Edits to a minibinder against a C-type lectin domain

A tryptophan, flanked in sequence by other aromatic residues, marks the site on this C-type lectin domain-containing protein from Scleropages formosus. A 64-residue minibinder lays one of its strands alongside it. Every structure and binding effect described here is inferred by computation, not observed.

Target sequence: MYVFMRHTKFFSLCGLIRQVCPERWNSFKFSCYYISNEEKNWDDSRQYCTDRGADLVIIDSKEEQAFIDLFNGYFWIGLSDKEREGTWKWVDGTIMPQYEG

Starting binder: MKLKLYRFTVAVRDREDGNLAAISKLVYAKDEDDAYKKAEKYIEKIPKRLYKSPPMVLSIKEEN

Structure prediction before any mutation:
């Protein structure tokens, strides 16, 4: 019986703007993407990506999102309100407007 | 019936560290209300062990 502990965290989704991608990274347009095999919290996921010269993905197009959606799993993206509660900011500092309903 | 493409973003409060961060997905839907319902169904599938409080839709954007 093949049993891995399916632990309880999200996968890391790293993005890097580059023409030539590192080994085992996925190429899409002028960017490289890597999905971790290990689940981590958001902070650890970001560190994982920055340790590899990348960051958590910033999504700014439907084509990019469609590419990412081809992979199975739940992935952290580079968006949080960690710096200031209630203010959602991408890892590049761009502020995202809140949904107001 | 014509479907439109939406991108929705979900705010998730991590169970272990309590940080609030995001995931996102595309969905085809008739309109924004339909997209919201599909986003809610997606949230229902997220394992409860991954979050401290129910995730909620942060944004929905039509992508055309």
């Amino acid at each position: 019986m093949y049993v891995f502990m399916r632990h309880t965290k999200f996968f890391s989704l790293c993005g890097l703007i580059r023409q030539v991608c590192p080994e085992r990274w996925n190429s899409f347009k002028f960017s490289c993407y890597y999905i971790s095999n290990e689940e981590k919290n958001w902070d650890d996921s970001r560190q994982y990506c920055t340790d590899r010269g990348a960051d958590l993905v910033i999504i700014d197009s439907k084509e990019e999102q469609a590419f990412i959606d081809l992979f199975n799993g739940y992935f952290w993206i580079g968006l949080s309100d960690k710096e200031r509660e209630g203010t959602w900011k991408w890892v590049d500092g761009t502020i995202m407007p809140q949904y107001e309903g | 019936m014509k479907l439109k493409l939406y991108r929705f973003t979900v705010a998730v409060r991590d169970r272990e560290d309590g940080n609030l961060a995001a995931i996102s997905k595309l969905v085809y839907a008739k309109d924004e209300d339909d997209a919201y319902k599909k986003a809610e169904k997606y949230i229902e599938k997220i394992p409860k062990r991954l979050y401290k409080s129910p995730p909620m839709v942060l944004s929905i954007k039509e992508e055309n």

The tryptophan is the target's Trp76. The binder's second strand runs past it, pairing backbone to backbone with the target's Ile77, Leu79 and Asp81, and reaches a target helix bearing Gln65 and Asp69. Each mutant is made from, and compared with, the incumbent, the best design so far. Edits are always to the binder, and three-letter names denote target residues unless marked otherwise.

1. The edit is serine 24 to leucine, in the second strand, where serine hydrogen-bonds to the target's Gln65 through both side chain and backbone. The mutant comes out far behind in the prediction. No reliable binding pose emerges, plausibly because leucine lacks the hydroxyl and needs more room.

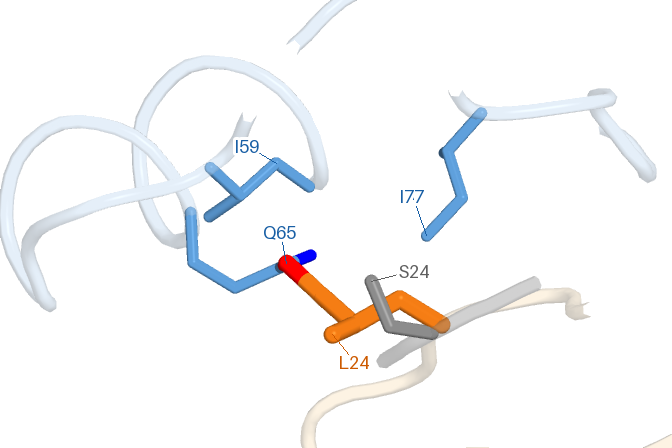
Serine 24 to leucine near Ile59, Gln65 and Ile77, with the old side chain gray, the new one orange and target residues blue. Each close-up shows one of several predicted models, with close polar atoms joined by dashes; the text follows the consensus of the predictions, so the two can differ.

2. Glutamate 16, a loop residue grazing Thr8, changes to phenylalanine, as does serine 24, the partner of Gln65. The pair underperforms badly in silico. Again the model cannot place the binder with confidence. Bulk at 24 is the likelier cause, given the leucine result, though the edits are not separated.

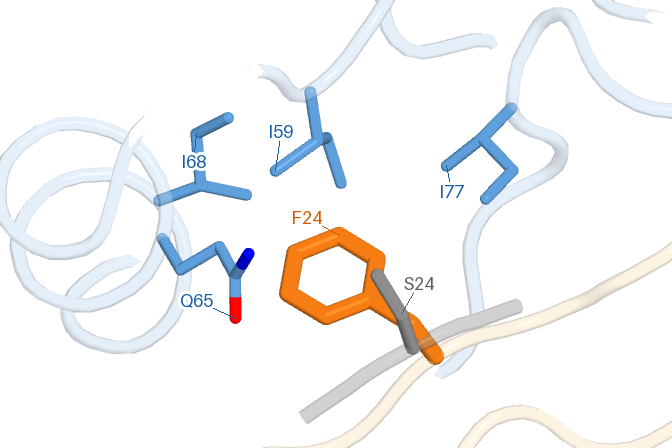
Serine 24 to phenylalanine, with the target's Ile59, Gln65, Ile68 and Ile77.

3. Isoleucine 23 to methionine alters a second-strand residue resting against Phe10, Phe75 and Trp76. The edit is predicted to be neutral, and the incumbent stays. Methionine keeps Phe10 and exchanges the other rings for Tyr74, while the binder's Ala22 gains Trp88 and its Lys25 loses a salt bridge to Asp69. This aromatic patch seems to accept more than one hydrophobic shape.

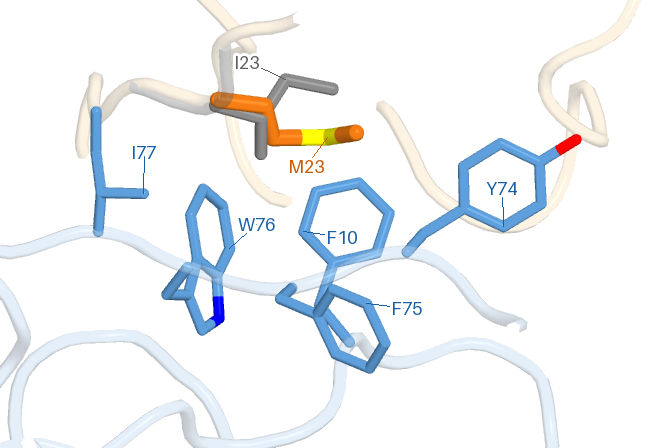
Isoleucine 23 to methionine among the target's Phe10, Tyr74, Phe75, Trp76 and Ile77.

4. This mutant combines arginine 7 to leucine with leucine 20 to glutamate. The first-strand arginine hydrogen-bonds to the Ile59 backbone and lies against Ile59 and Gln65; the second-strand leucine pairs with the Asp81 backbone and touches Asp81 and Trp88. The mutant comes out ahead in the prediction, and both edits are carried forward. The new leucine retains only Gln65, while glutamate keeps the backbone pairing and Trp88 but puts like charge near Asp81. These contacts do not explain the gain.

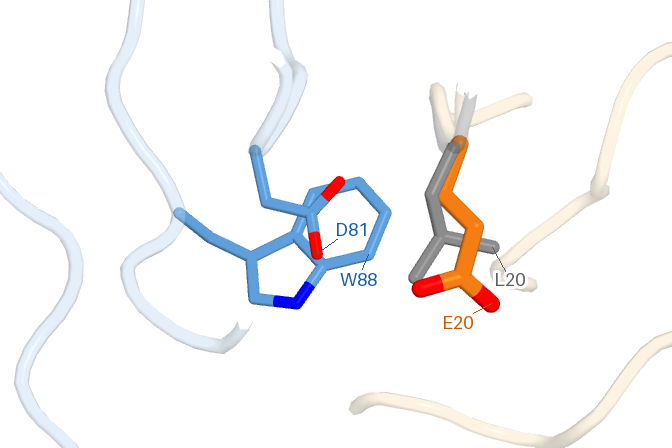
Leucine 20 to glutamate beside the target's Asp81 and Trp88.

5. Lysine replaces leucine 26, a second-strand residue that leans on Gln65 and Ala66 and hydrogen-bonds through its backbone to Asp69. The edit is predicted to be strongly deleterious. The complex has no dependable pose, which suggests that this face of the target helix needs nonpolar cover, despite the acid nearby.

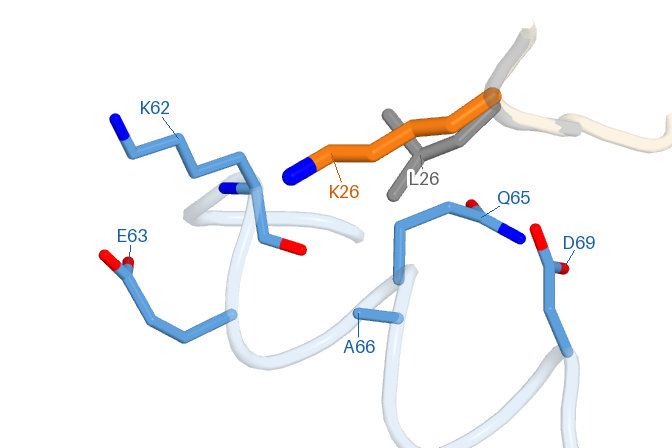
Leucine 26 to lysine, overlaid on the earlier design's pose, with the target's Lys62, Glu63, Gln65, Ala66 and Asp69.

6. Glutamate 20, next to Asp81 and Trp88, reverts to leucine, and loop arginine 49, here touching Phe4, changes to lysine. The mutant draws level in silico and is not kept. Leucine contacts Asp81 and Trp88 without the backbone pairing, and lysine only brushes Thr8. Glutamate thus seems dispensable, hinting that leucine 7 drove the gain in mutant 4, although the lysine edit clouds the comparison.

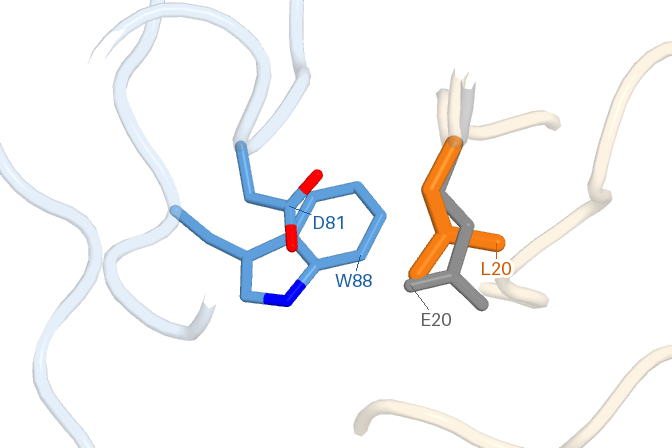
Glutamate 20 to leucine, with the target's Asp81 and Trp88.

7. Tyrosine 42 to valine changes a residue of the binder's helix that packs against the target's Tyr74. The mutant falls behind in the prediction. Valine scarcely reaches the ring, and new contacts from the binder's Lys25 to Gly73 and Tyr74 apparently cannot replace the lost aromatic packing.

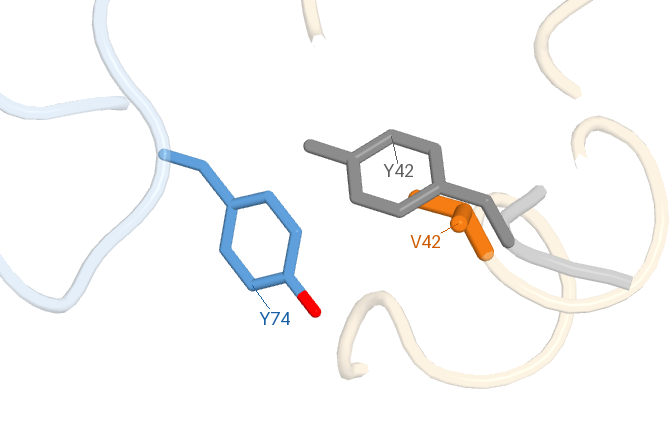
Tyrosine 42 to valine opposite the target's Tyr74.

8. Glutamate 20, paired with Asp81, becomes isoleucine, and tyrosine 42, against Tyr74, becomes phenylalanine. Together the edits are predicted to be highly deleterious. Phenylalanine still meets Tyr74, and isoleucine touches Asp81 and Trp88, but the backbone pairing goes and the binder's Ile23 leaves Trp76. Leucine lost that pairing harmlessly, so isoleucine's branching near the backbone, or the missing tyrosine hydroxyl, may be responsible.

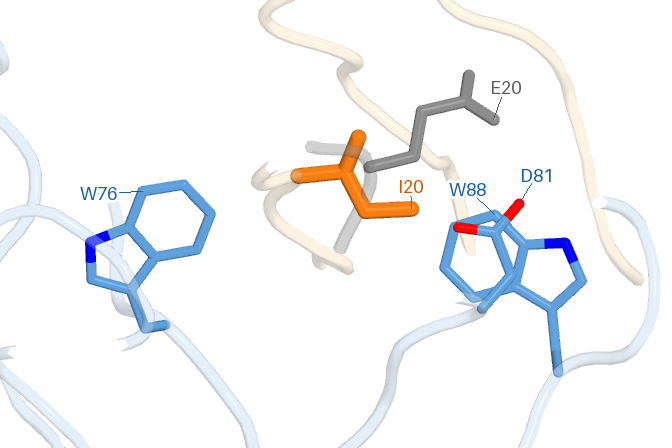
Glutamate 20 to isoleucine, with the target's Trp76, Asp81 and Trp88.

9. The edits are glutamate 16 to isoleucine, at a loop position with no lasting target contact, and lysine 25 to serine, at a second-strand position salt-bridged to Asp69. The prediction is essentially unchanged. Isoleucine finds no steady partner, while serine hydrogen-bonds to Asp69, so a neutral donor may serve in place of the charge.

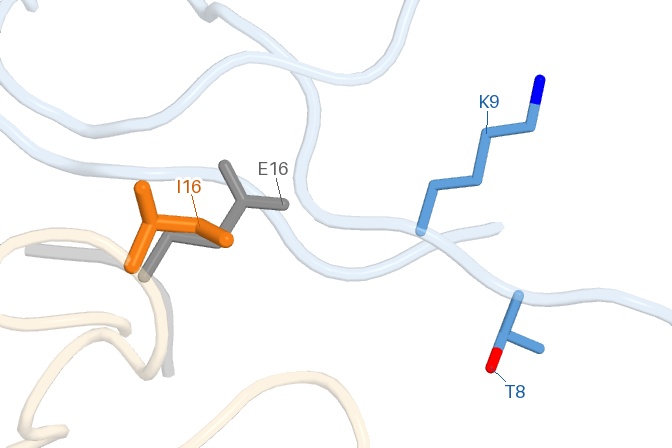
Glutamate 16 to isoleucine, with the target's Thr8 and Lys9.

10. First-strand leucine 5, against Lys62, changes to phenylalanine, and loop aspartate 14, skimming Thr8, Asn41 and Trp76, changes to serine. The combination is predicted to be neutral. Phenylalanine keeps Lys62 and serine makes no steady contact. The binder's Glu20 loses its backbone pairing as its Leu7 and Leu26 gain packing, so small shifts may cancel.

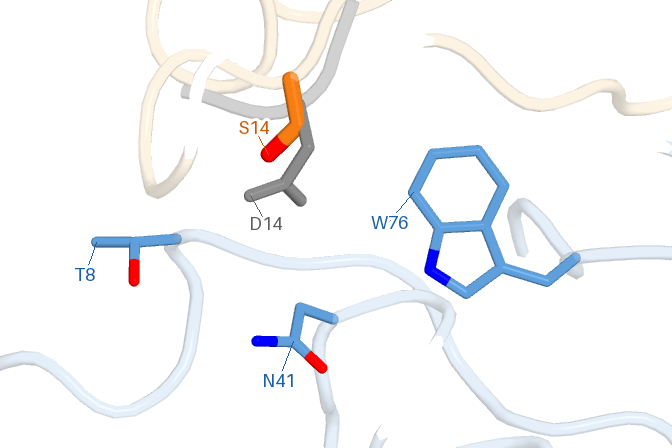
Aspartate 14 to serine near the target's Thr8, Asn41 and Trp76.

11. Alanine 21 to serine adds a hydroxyl to a second-strand residue tucked against the target's Trp42 and Trp76. This mutant underperforms in silico. Serine touches the same rings, and a larger, polar group without a hydrogen-bond partner probably fits poorly there. New contacts from the binder's loops do not make up the difference.

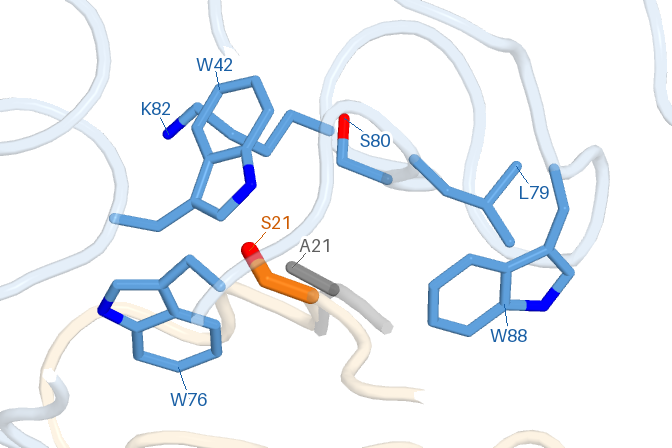
Alanine 21 to serine amid the target's Trp42, Trp76, Leu79, Ser80, Lys82 and Trp88.

12. Serine 24, bonded to Gln65, becomes alanine, and glutamate 63, a loop residue lying against Lys62, becomes isoleucine. The prediction puts the mutant far behind. Alanine touches Ile77 but makes no bond to Gln65, and isoleucine has no stable contact. With even a small replacement faring badly, the hydroxyl at 24 looks important, although the edit at 63 may share the blame.

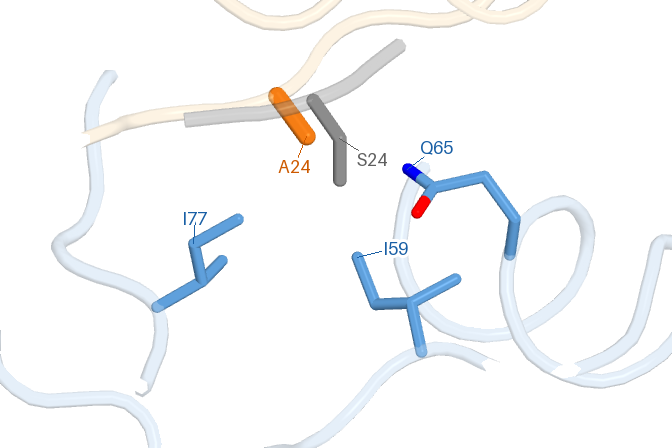
Serine 24 to alanine, with the target's Ile59, Gln65 and Ile77.

13. Alanine 11 to threonine, in the first strand against Trp88, accompanies glutamate 63 to alanine, against Lys62. The pair is predicted to be deleterious. Both new residues keep those partners, so the contacts offer no clear explanation. Threonine may crowd the tryptophan, or Lys62 may favor an acidic neighbor.

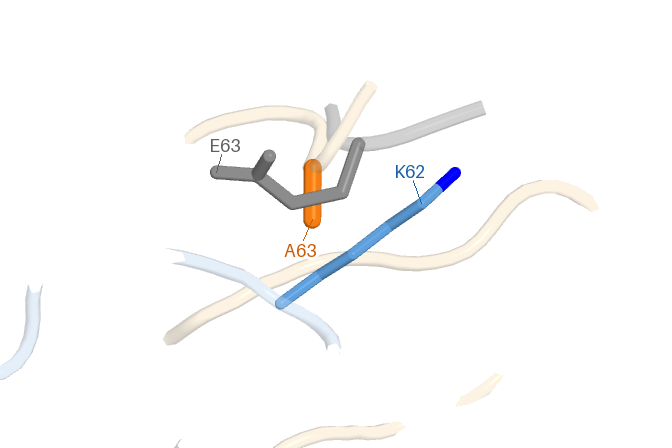
Glutamate 63 to alanine beside the target's Lys62.

14. Threonine takes the place of tyrosine 42, the helix residue that meets Tyr74. The mutant comes out behind in the prediction. Like valine, threonine hardly touches the ring, and the binder's Lys45 loses its backbone hydrogen bond to Tyr74. Polar or not, a short side chain seems unable to span the gap.

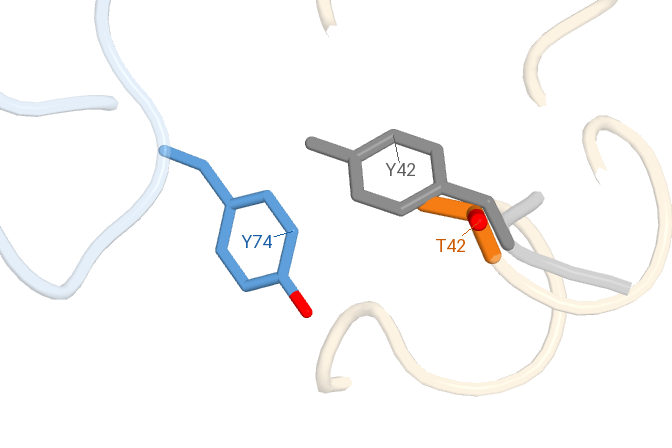
Tyrosine 42 to threonine facing the target's Tyr74.

15. In one loop, glutamate 16, with no regular partner, changes to leucine, and aspartate 17, near the like-charged Asp43, changes to serine. The mutant ties with the incumbent in silico. Leucine grazes Asn41 and serine grazes Asp43. Removing the repulsion brings no evident gain, perhaps because this loop is exposed to solvent.

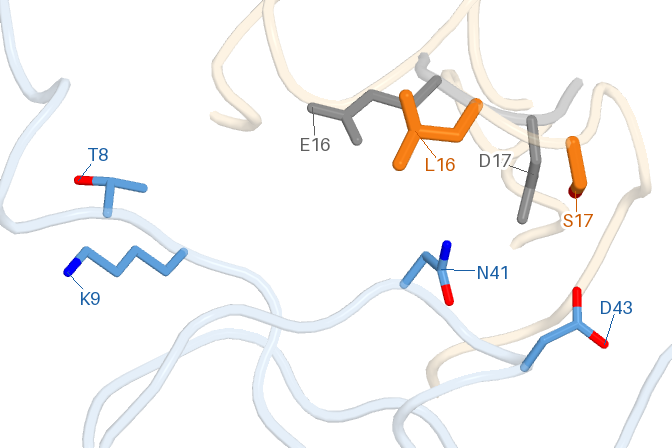
Glutamate 16 to leucine and aspartate 17 to serine, with the target's Thr8, Lys9, Asn41 and Asp43.

16. Alanine 21 to glycine removes the methyl group that rests on the target's Trp42 and Trp76. The edit is predicted to be beneficial and joins the incumbent. Glycine only brushes the surrounding residues, but the binder's Glu20 gains a backbone hydrogen bond to Ser80 while leaving Trp88, and its Lys52 gains one to Thr8. The strand probably settles more comfortably without a side chain here.

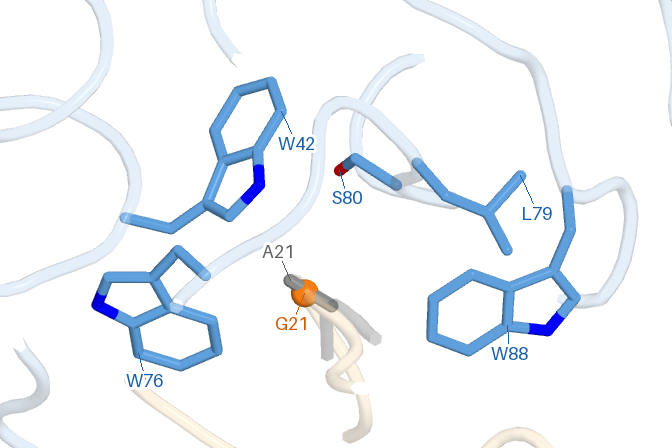
Alanine 21 to glycine, with the target's Trp42, Trp76, Leu79, Ser80 and Trp88.

17. Glycine 21, in light contact with the target's Trp42, Trp76 and their neighbors, becomes histidine. The mutant underperforms the incumbent in silico. Histidine presses on Trp42, Trp76 and Ser80, yet the added contact likely amounts to crowding, consistent with the serine and glycine results.

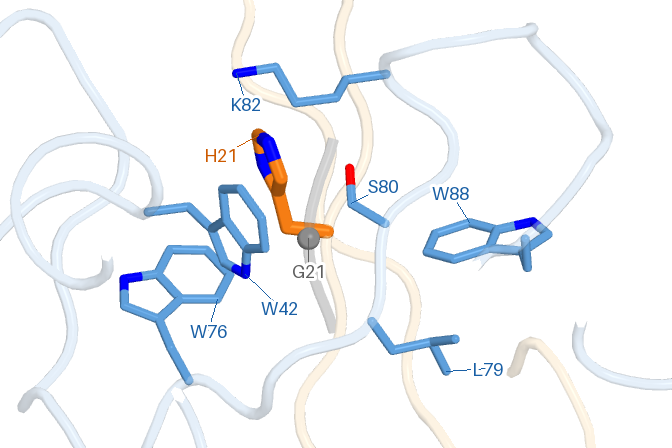
Glycine 21 to histidine among the target's Trp42, Trp76, Leu79, Ser80, Lys82 and Trp88.

18. First-strand valine 12, against Thr8, Phe10 and Trp76, changes to tyrosine, and glutamate 20, bonded to Ser80 and Asp81, changes to valine. The prediction places this mutant behind. Tyrosine finds no new partners, while the new valine keeps Ser80, touches Lys82 and loses Asp81. Either the extra bulk at 12 or branching at 20, as with isoleucine, could be the cause.

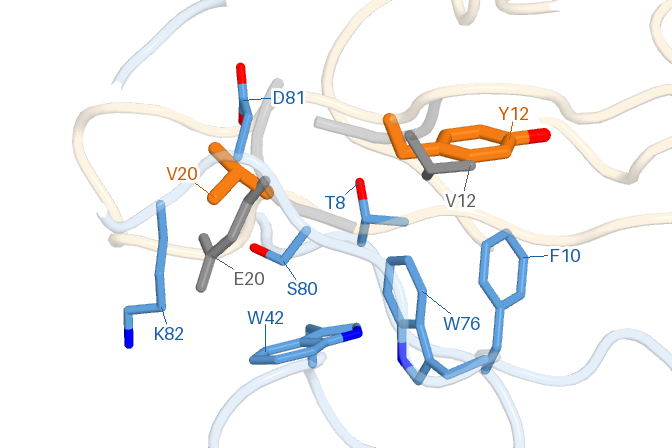
Glutamate 20 to valine and valine 12 to tyrosine, with the target's Thr8, Phe10, Trp42, Trp76, Ser80, Asp81 and Lys82.

The best design overall is mutant 16, carrying arginine 7 to leucine, leucine 20 to glutamate and alanine 21 to glycine. It comes out far ahead of the starting binder in the prediction, with a confidently modelled interface.

Final binder: MKLKLYLFTVAVRDREDGNEGAISKLVYAKDEDDAYKKAEKYIEKIPKRLYKSPPMVLSIKEEN

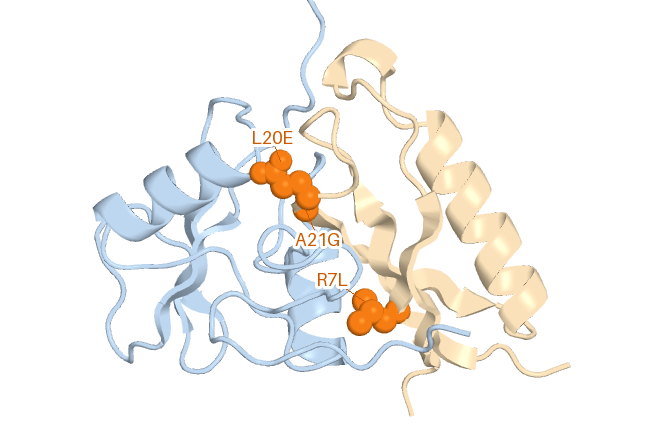
The final complex, with the target pale blue, the binder pale orange and side chains that differ from the start as orange spheres.

For this target, the predictions favor an interface carried by binder positions 20 to 26, with the backbone of 22 paired to Ile77 and Leu79. They favor glycine at 21 beside the tryptophans, a hydrophobic residue at 23 on the aromatic patch, serine at 24 for Gln65, and leucine at 26 against the target helix. Outside that strand, tyrosine at 42 is preferred for reaching Tyr74 and, less certainly, leucine at 7 and glutamate at 63. Position 20 appears to accept glutamate or leucine, and positions 5, 14, 16, 17, 25 and 49 seem tolerant. The predictions argue against added bulk at 21, nonpolar replacements at 24, lysine at 26 and short side chains at 42. On the weaker evidence of paired edits, they also argue against isoleucine or valine at 20.